Recognition of a bacterial response regulator by an antibody Fv

Target, a response regulator from a Rhodocyclaceae bacterium: METLPSSAADRRSTGVRSVLLVDNASVLPGLTRLISGEAPRLRLAGATECTVQALGIAAAQCPDVIVADVFRPGRDGLAALAQLLQAGRPVVVLTCSDDATTRALALGAGAHSLVSKLSPACELLAAIDAAGC

Starting antibody: VH: DVQLQESGPSLVKPSQTLSLTCSVTGDSIINKIWSWIRKFPGNRLEYMGFVLNDENKTYNPSLKSRISITRDTSKNQYYLDLNSVTTEDTATYYCANGATNYWGQGTLVTVSA VL: DIVLTQSPATLSVTPGNSVSLSCRASQSVYRSLHWYQQKSHESPRLLIKYASTLESGIPSRFSGSGSGTDFTLSINSVETEDFGMYFCQQRRRNPLTFGGGTKLEIK

Co-folded model of the target and the binder:
Amino acid sequence: METLPSSAADRRSTGVRSVLLVDNASVLPGLTRLISGEAPRLRLAGATECTVQALGIAAAQCPDVIVADVFRPGRDGLAALAQLLQAGRPVVVLTCSDDATTRALALGAGAHSLVSKLSPACELLAAIDAAGC
Amino acid sequence: DVQLQESGPSLVKPSQTLSLTCSVTGDSIINKIWSWIRKFPGNRLEYMGFVLNDENKTYNPSLKSRISITRDTSKNQYYLDLNSVTTEDTATYYCANGATNYWGQGTLVTVSA
Amino acid sequence: DIVLTQSPATLSVTPGNSVSLSCRASQSVYRSLHWYQQKSHESPRLLIKYASTLESGIPSRFSGSGSGTDFTLSINSVETEDFGMYFCQQRRRNPLTFGGGTKLEIK
Repeated sequence: METLPSSAADRRSTGVRSVLLVDNASVLPGLTRLISGEAPRLRLAGATECTVQALGIAAAQCPDVIVADVFRPGRDGLAALAQLLQAGRPVVVLTCSDDATTRALALGAGAHSLVSKLSPACELLAAIDAAGC
Repeated sequence: DVQLQESGPSLVKPSQTLSLTCSVTGDSIINKIWSWIRKFPGNRLEYMGFVLNDENKTYNPSLKSRISITRDTSKNQYYLDLNSVTTEDTATYYCANGATNYWGQGTLVTVSA
Repeated sequence: DIVLTQSPATLSVTPGNSVSLSCRASQSVYRSLHWYQQKSHESPRLLIKYASTLESGIPSRFSGSGSGTDFTLSINSVETEDFGMYFCQQRRRNPLTFGGGTKLEIK
């Protein structure tokens, strides 16, 4: 008979990586389901469409990775990325605007990686794992 | 090109409040994270806390009842208040940004009678 | 609090030789570990972020490795400007904590 761990909470906290999501309210439910589907390996630290609120959550919760769509219409994406990077956390940029110029600018500004919203979900999960490992 | 500079008294008596100012130039402090860190004699560094805005602040639990970090956006400054100091609060105090890749020069504060 | 133990406390080296500095965490911090240099009368300077990513403007002779609980800062061919204190910092959990430091000094 196998010996059980001392507590389920101790087992859940080992190897669990927390993710903060920053995207439009219409996108967040799908991203939240993707992260929740990877429980207990991944845990949601928060979800918001507001960059300033994301900074507060990141500083308080110390997420392992921030996944953010910073190139949303009507926003200065590089300024938003620079702002999120002040949290001192790896940032994976998630975007529909994944042309070579946007990719080079995001990576040059300090993003860990960039993932297309048009890519299979496994690419985002792989990027989260690489940024959070 | 962001620059940070600490200012305030170099000598504080026990039981008083230590008050320091960080002046930020080259960028606005609005919607950004700003930190205080101190280094004790013997080279031990301690992260004291940060401010983003009035609703988003976090303090090291070891200091929670004594520390306050505030800001004045019109002066582009943020502040440290540490209440009820003792000689164990003698340290060099640094301001730094949220990612801790920009630091002020540091200011030595001595707490003695 | 996550405790970071740095070793050795002091490391004496002749310029031109290579060294490795150790940082051990009391629990896994994954790759959320940074390295700082502090020379006398200067502020800390970020060298390495996220265990192995070199900060912009830092010479390539500096490198970082490790994950989990055991981390190493390596300096290939130490130069005279490299002498000073080196600190690791974890950013996995609040409160953020620093190691006790390693003093790198001329042999």

The site spanned a helical face of the target (Val52 to Ala60, with Gln83 and Gln86), a strand bearing Arg17, and loops containing Asp64, Gly88 to Pro90, and Cys133. The heavy chain lay against the helices, while the light chain mainly met the loops. Antibody residues are marked heavy or light and numbered sequentially along each chain; all others belong to the target.

All structures and outcomes described here were computed, and none was measured. Each step made one replacement in the parent sequence, meaning the best design up to that point.

Step 1. With heavy Asn56Phe, the predicted grip on the target tightened. In CDR-H2, the asparagine had rested only on target Gly56, whereas the ring also reached Gln53 and Ile57. Heavy Ile33 gained a backbone hydrogen bond to Gln86. Glycine leaves a helix surface open, and a flat, nonpolar ring probably covered this patch well. The variant became the parent sequence.

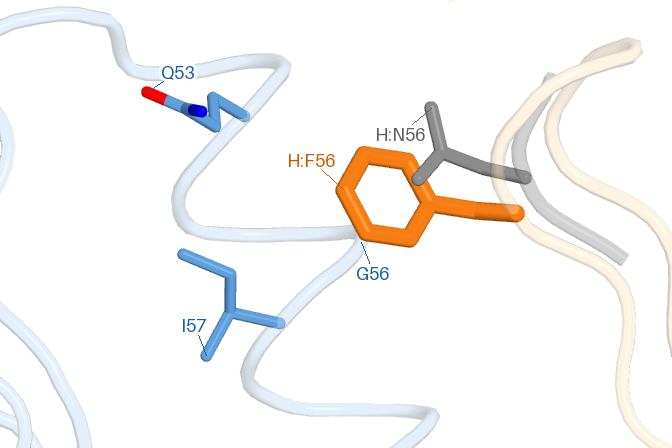
Heavy Asn56Phe beside target Gln53, Gly56 and Ile57, with the old side chain gray, the new one orange and target residues blue. Here and below, any dashes link polar atoms that lie close in one sampled model; some don't hold up in repeat predictions, and the text doesn't count them.

Step 2. If tested, heavy Phe50Leu was expected to come out about level with the parent sequence. Either side chain at this CDR-H2 position lay against target Ala59, while contacts elsewhere were both gained and lost. The alanine's methyl group apparently did not require an aromatic partner. Phenylalanine was retained.

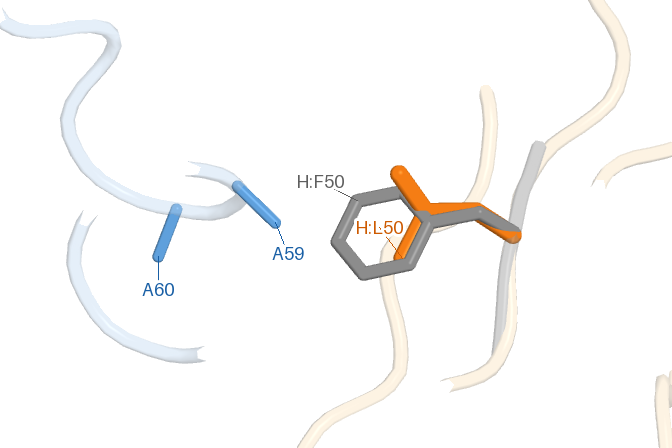
Heavy Phe50Leu with target Ala59 and Ala60.

Step 3. Once light Arg92Ile was introduced, the antibody became a far weaker binder in the prediction. The CDR-L3 arginine had formed a salt bridge with target Asp64, which isoleucine cannot do, and the variant could not be placed reliably on the target. The charge pair appeared to be an anchor, and arginine stayed.

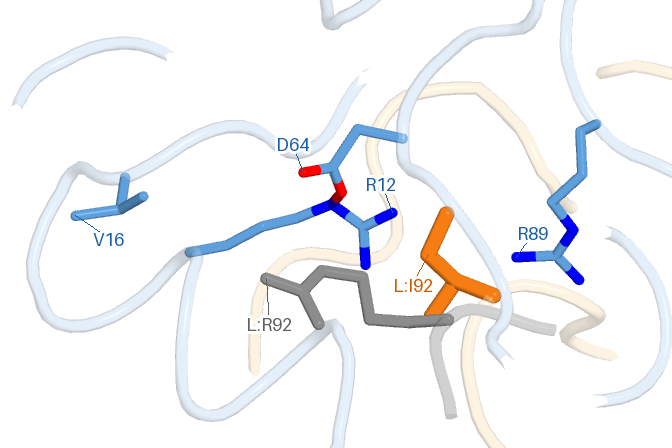
Light Arg92Ile with target Arg12, Val16, Asp64 and Arg89.

Step 4. Heavy Phe56His was examined next. Predicted binding was greatly diminished, and the replacement was discarded. No trustworthy binding arrangement emerged. The smaller, more polar imidazole may have covered target Gln53, Gly56 and Ile57 poorly, although polarity alone could not explain the collapse, since the starting asparagine had supported a complex.

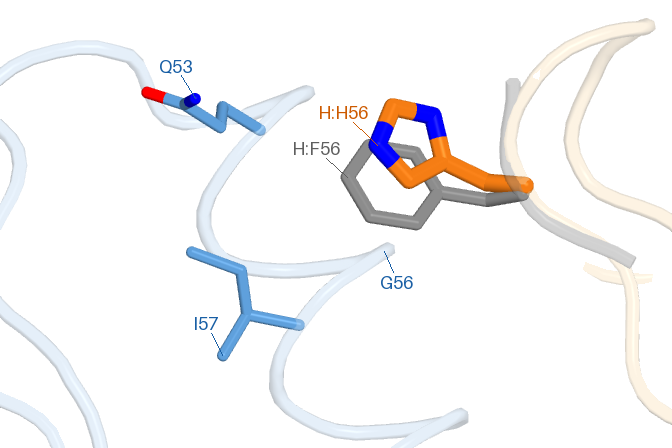
Heavy Phe56His, laid onto the earlier design's pose, with target Gln53, Gly56 and Ile57.

Step 5. Following light Leu96Ile, computed affinity increased relative to the parent sequence. The CDR-L3 leucine had only grazed target Arg89, and isoleucine made no persistent contact. Elsewhere, light Tyr30 gained a hydrogen bond to the backbone of Val16, and light Tyr50 to that of Gly88. The benefit was presumably indirect, perhaps because branching nearer the backbone adjusted the neighboring loops. The replacement was carried forward.

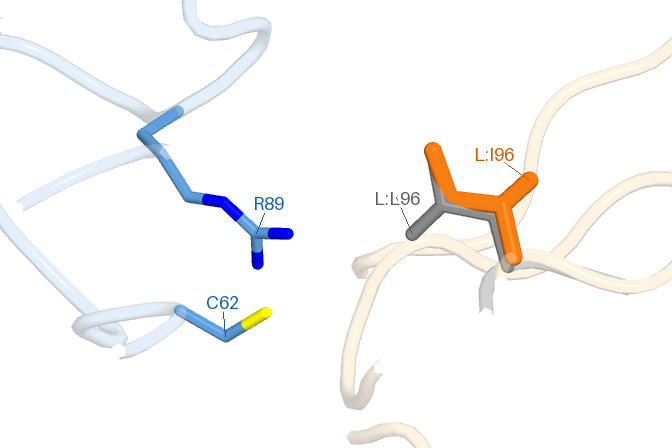
Light Leu96Ile with target Cys62 and Arg89.

Step 6. Heavy Asn31Leu was flagged as probably much looser in predicted binding than the parent sequence. Both residues at this CDR-H1 position touched target Val52 and made a backbone hydrogen bond with Gln83, so the contacts did not account for the loss. Asparagine was kept.

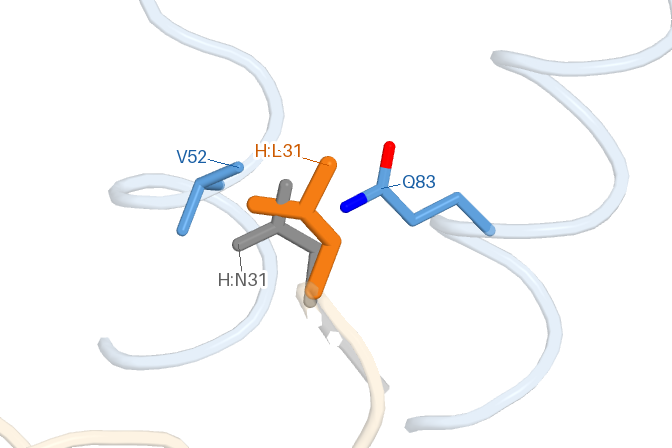
Heavy Asn31Leu with target Val52 and Gln83.

Step 7. The modelled grip of the heavy Phe50Glu variant loosened sharply. Glutamate scarcely reached target Ala59. Heavy Ala99 lost both its packing and its main-chain hydrogen bond with Gln86, and light Tyr30 lost its bond to Val16; new light-chain contacts with Gly132 and Arg89 did not compensate. Since leucine had been tolerated, the likely fault was a charge placed against a nonpolar surface. The parent sequence stood.

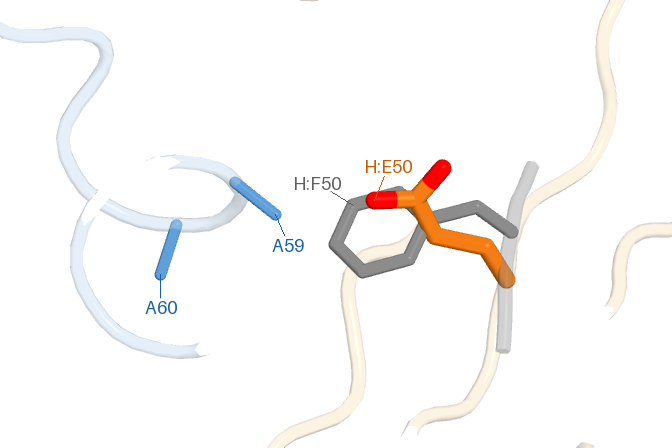
Heavy Phe50Glu with target Ala59 and Ala60.

Step 8. Heavy Phe56Thr was predicted to fall far behind the parent sequence. The antibody adopted a different pose, in which threonine met target Ala104 instead of Gln53, Gly56 and Ile57. A short, branched side chain probably could not span the original patch. Phenylalanine remained.

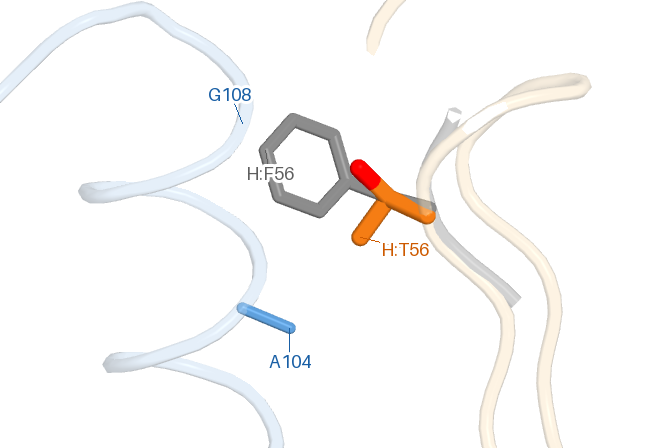
Heavy Phe56Thr, with the old binder laid onto the new pose, beside target Ala104 and Gly108.

Step 9. With light Tyr30Arg in place, the antibody was computed to be a tighter binder. The CDR-L1 tyrosine had hydrogen-bonded to the backbone of target Val16 and leaned on Arg17 and Asp64. Arginine preserved the Val16 bond and Arg17 packing, formed a salt bridge with Asp64, bonded to the Gly132 backbone and touched Cys133. These gains evidently outweighed any repulsion from nearby Arg17. The variant became the parent sequence.

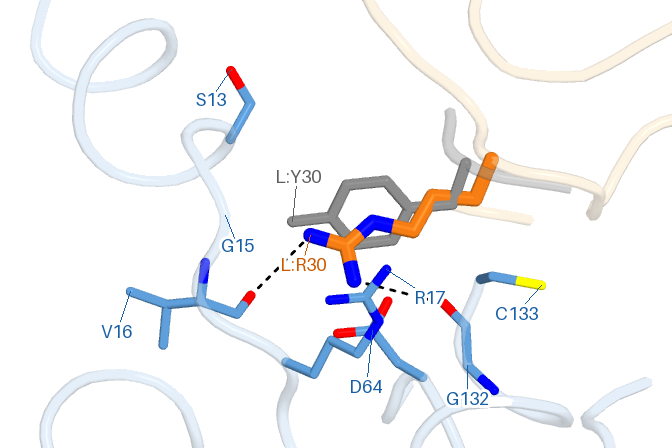
Light Tyr30Arg among target residues including Val16, Arg17, Asp64, Gly132 and Cys133.

Step 10. When light Arg93Lys was examined, predicted binding was essentially unaffected. The CDR-L3 arginine had lain against target Arg12, while lysine merely brushed Cys62. Light Arg30 lost its bond to Gly132, and light Asn94 its contact with Cys62. These interactions seemed peripheral, though the conserved positive charge might still have mattered. The replacement was not adopted.

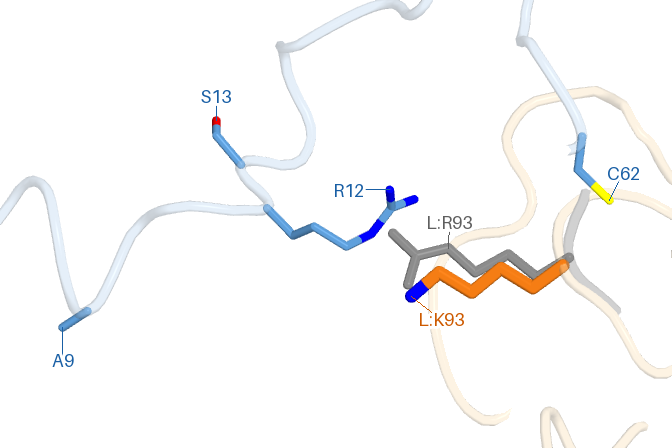
Light Arg93Lys with target Ala9, Arg12, Ser13 and Cys62.

Step 11. After light Tyr50Glu, predicted affinity decreased relative to the parent sequence. The CDR-L2 tyrosine had covered target Arg89 and Pro90 and hydrogen-bonded to the backbone of Gly88 and Arg89. Glutamate made only glancing contact with Gly88 and Pro90, and formed no salt bridge with Arg89. Light Arg30 and light Asn94 also lost contacts. Opposite charge was apparently no substitute for packing, and tyrosine was kept.

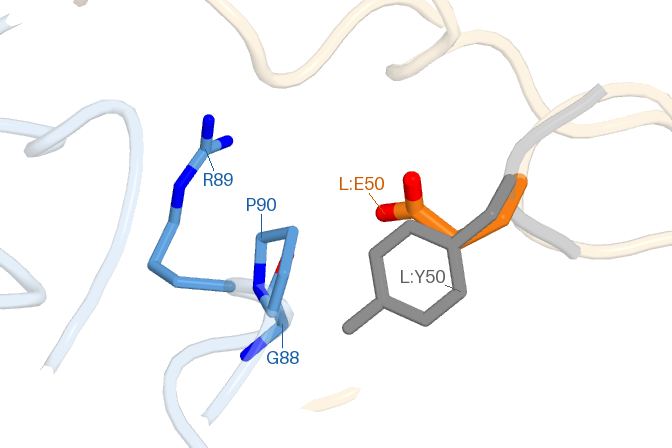
Light Tyr50Glu with target Gly88, Arg89 and Pro90.

Step 12. Light Arg92Pro was flagged in the modelling as probably binding far more loosely than the parent sequence. As with isoleucine, no dependable complex was found. Proline may also have distorted CDR-L3, but both replacements removed the charge paired with target Asp64. The Asp64 bridge from light Arg30, now in the parent sequence, did not rescue the variant, which was dropped.

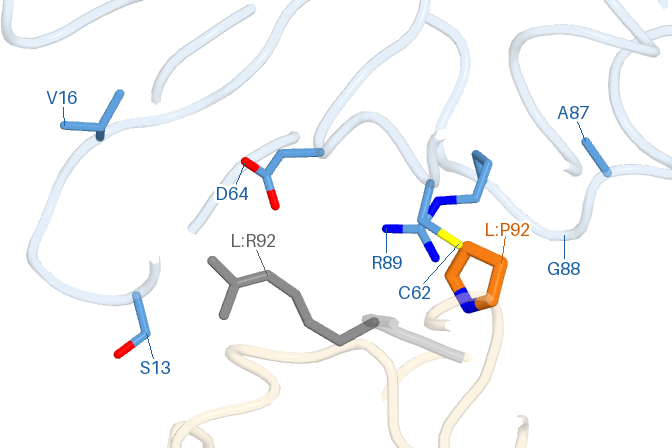
Light Arg92Pro, laid onto the earlier design's pose, with target residues including Cys62, Asp64 and Arg89.

Step 13. The computed grip of the heavy Thr58Phe variant tightened. The CDR-H2 threonine had just skimmed target Ala60, and phenylalanine had no lasting contact with the target. Light Arg30 lost its Gly132 bond, and light Asn94 its Cys62 contact. The interface therefore offered no explanation, although the ring might have steadied the antibody's own loop. The replacement was carried forward.

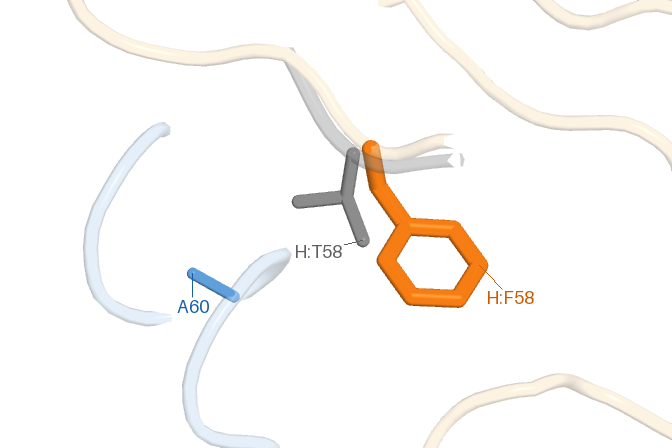
Heavy Thr58Phe with target Ala60.

Step 14. If tested, light Tyr50His was expected to finish roughly even with the parent sequence. Histidine still lay on target Arg89 and Pro90, but gave up the Cys133 contact and the hydrogen bonds to the Gly88 and Arg89 backbone. Taken with the glutamate result, this suggested that ring packing mattered more than the tyrosine hydroxyl. The parent sequence was left unchanged.

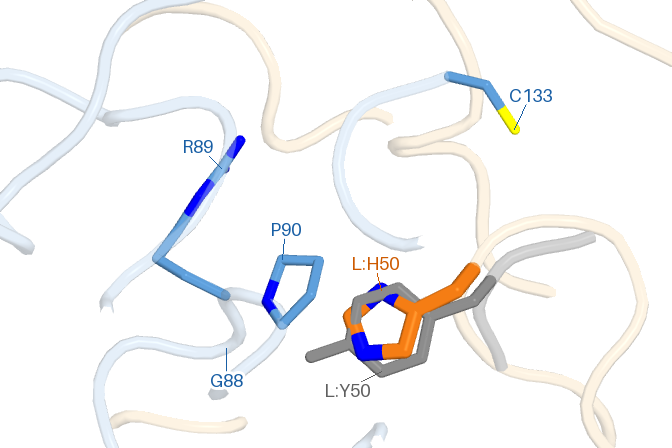
Light Tyr50His with target Gly88, Arg89, Pro90 and Cys133.

The best design combined heavy Asn56Phe/Thr58Phe with light Tyr30Arg/Leu96Ile. Its interface was modelled with confidence, and it was predicted to bind far better than the starting antibody.

Final antibody: VH: DVQLQESGPSLVKPSQTLSLTCSVTGDSIINKIWSWIRKFPGNRLEYMGFVLNDEFKFYNPSLKSRISITRDTSKNQYYLDLNSVTTEDTATYYCANGATNYWGQGTLVTVSA VL: DIVLTQSPATLSVTPGNSVSLSCRASQSVRRSLHWYQQKSHESPRLLIKYASTLESGIPSRFSGSGSGTDFTLSINSVETEDFGMYFCQQRRRNPITFGGGTKLEIK

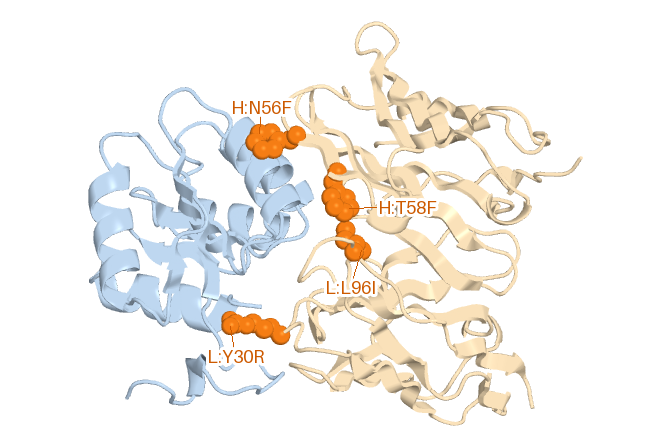
The whole final complex, with the target pale blue, the antibody pale orange and side chains that differ from the start as orange spheres.

On the target's helical face, the predictions favored nonpolar side chains: phenylalanine at heavy 56 over Gln53, Gly56 and Ile57, and phenylalanine or leucine at heavy 50 against Ala59. In the loops, they favored arginine at light 92 paired with Asp64, arginine at light 30 reaching the backbone around Val16, and a ring at light 50 over Arg89 and Pro90. Heavy Ala99 against Gln86 and light Asn94 against the Ala59 and Ala60 backbone supplied further hydrogen bonds, though neither was varied. Heavy Asn31, heavy Phe58 and light Ile96 were preferred for reasons their own contacts did not reveal. The changes to avoid were glutamate at position 50 of either chain, histidine or threonine at heavy 56, leucine at heavy 31, and loss of the arginine at light 92.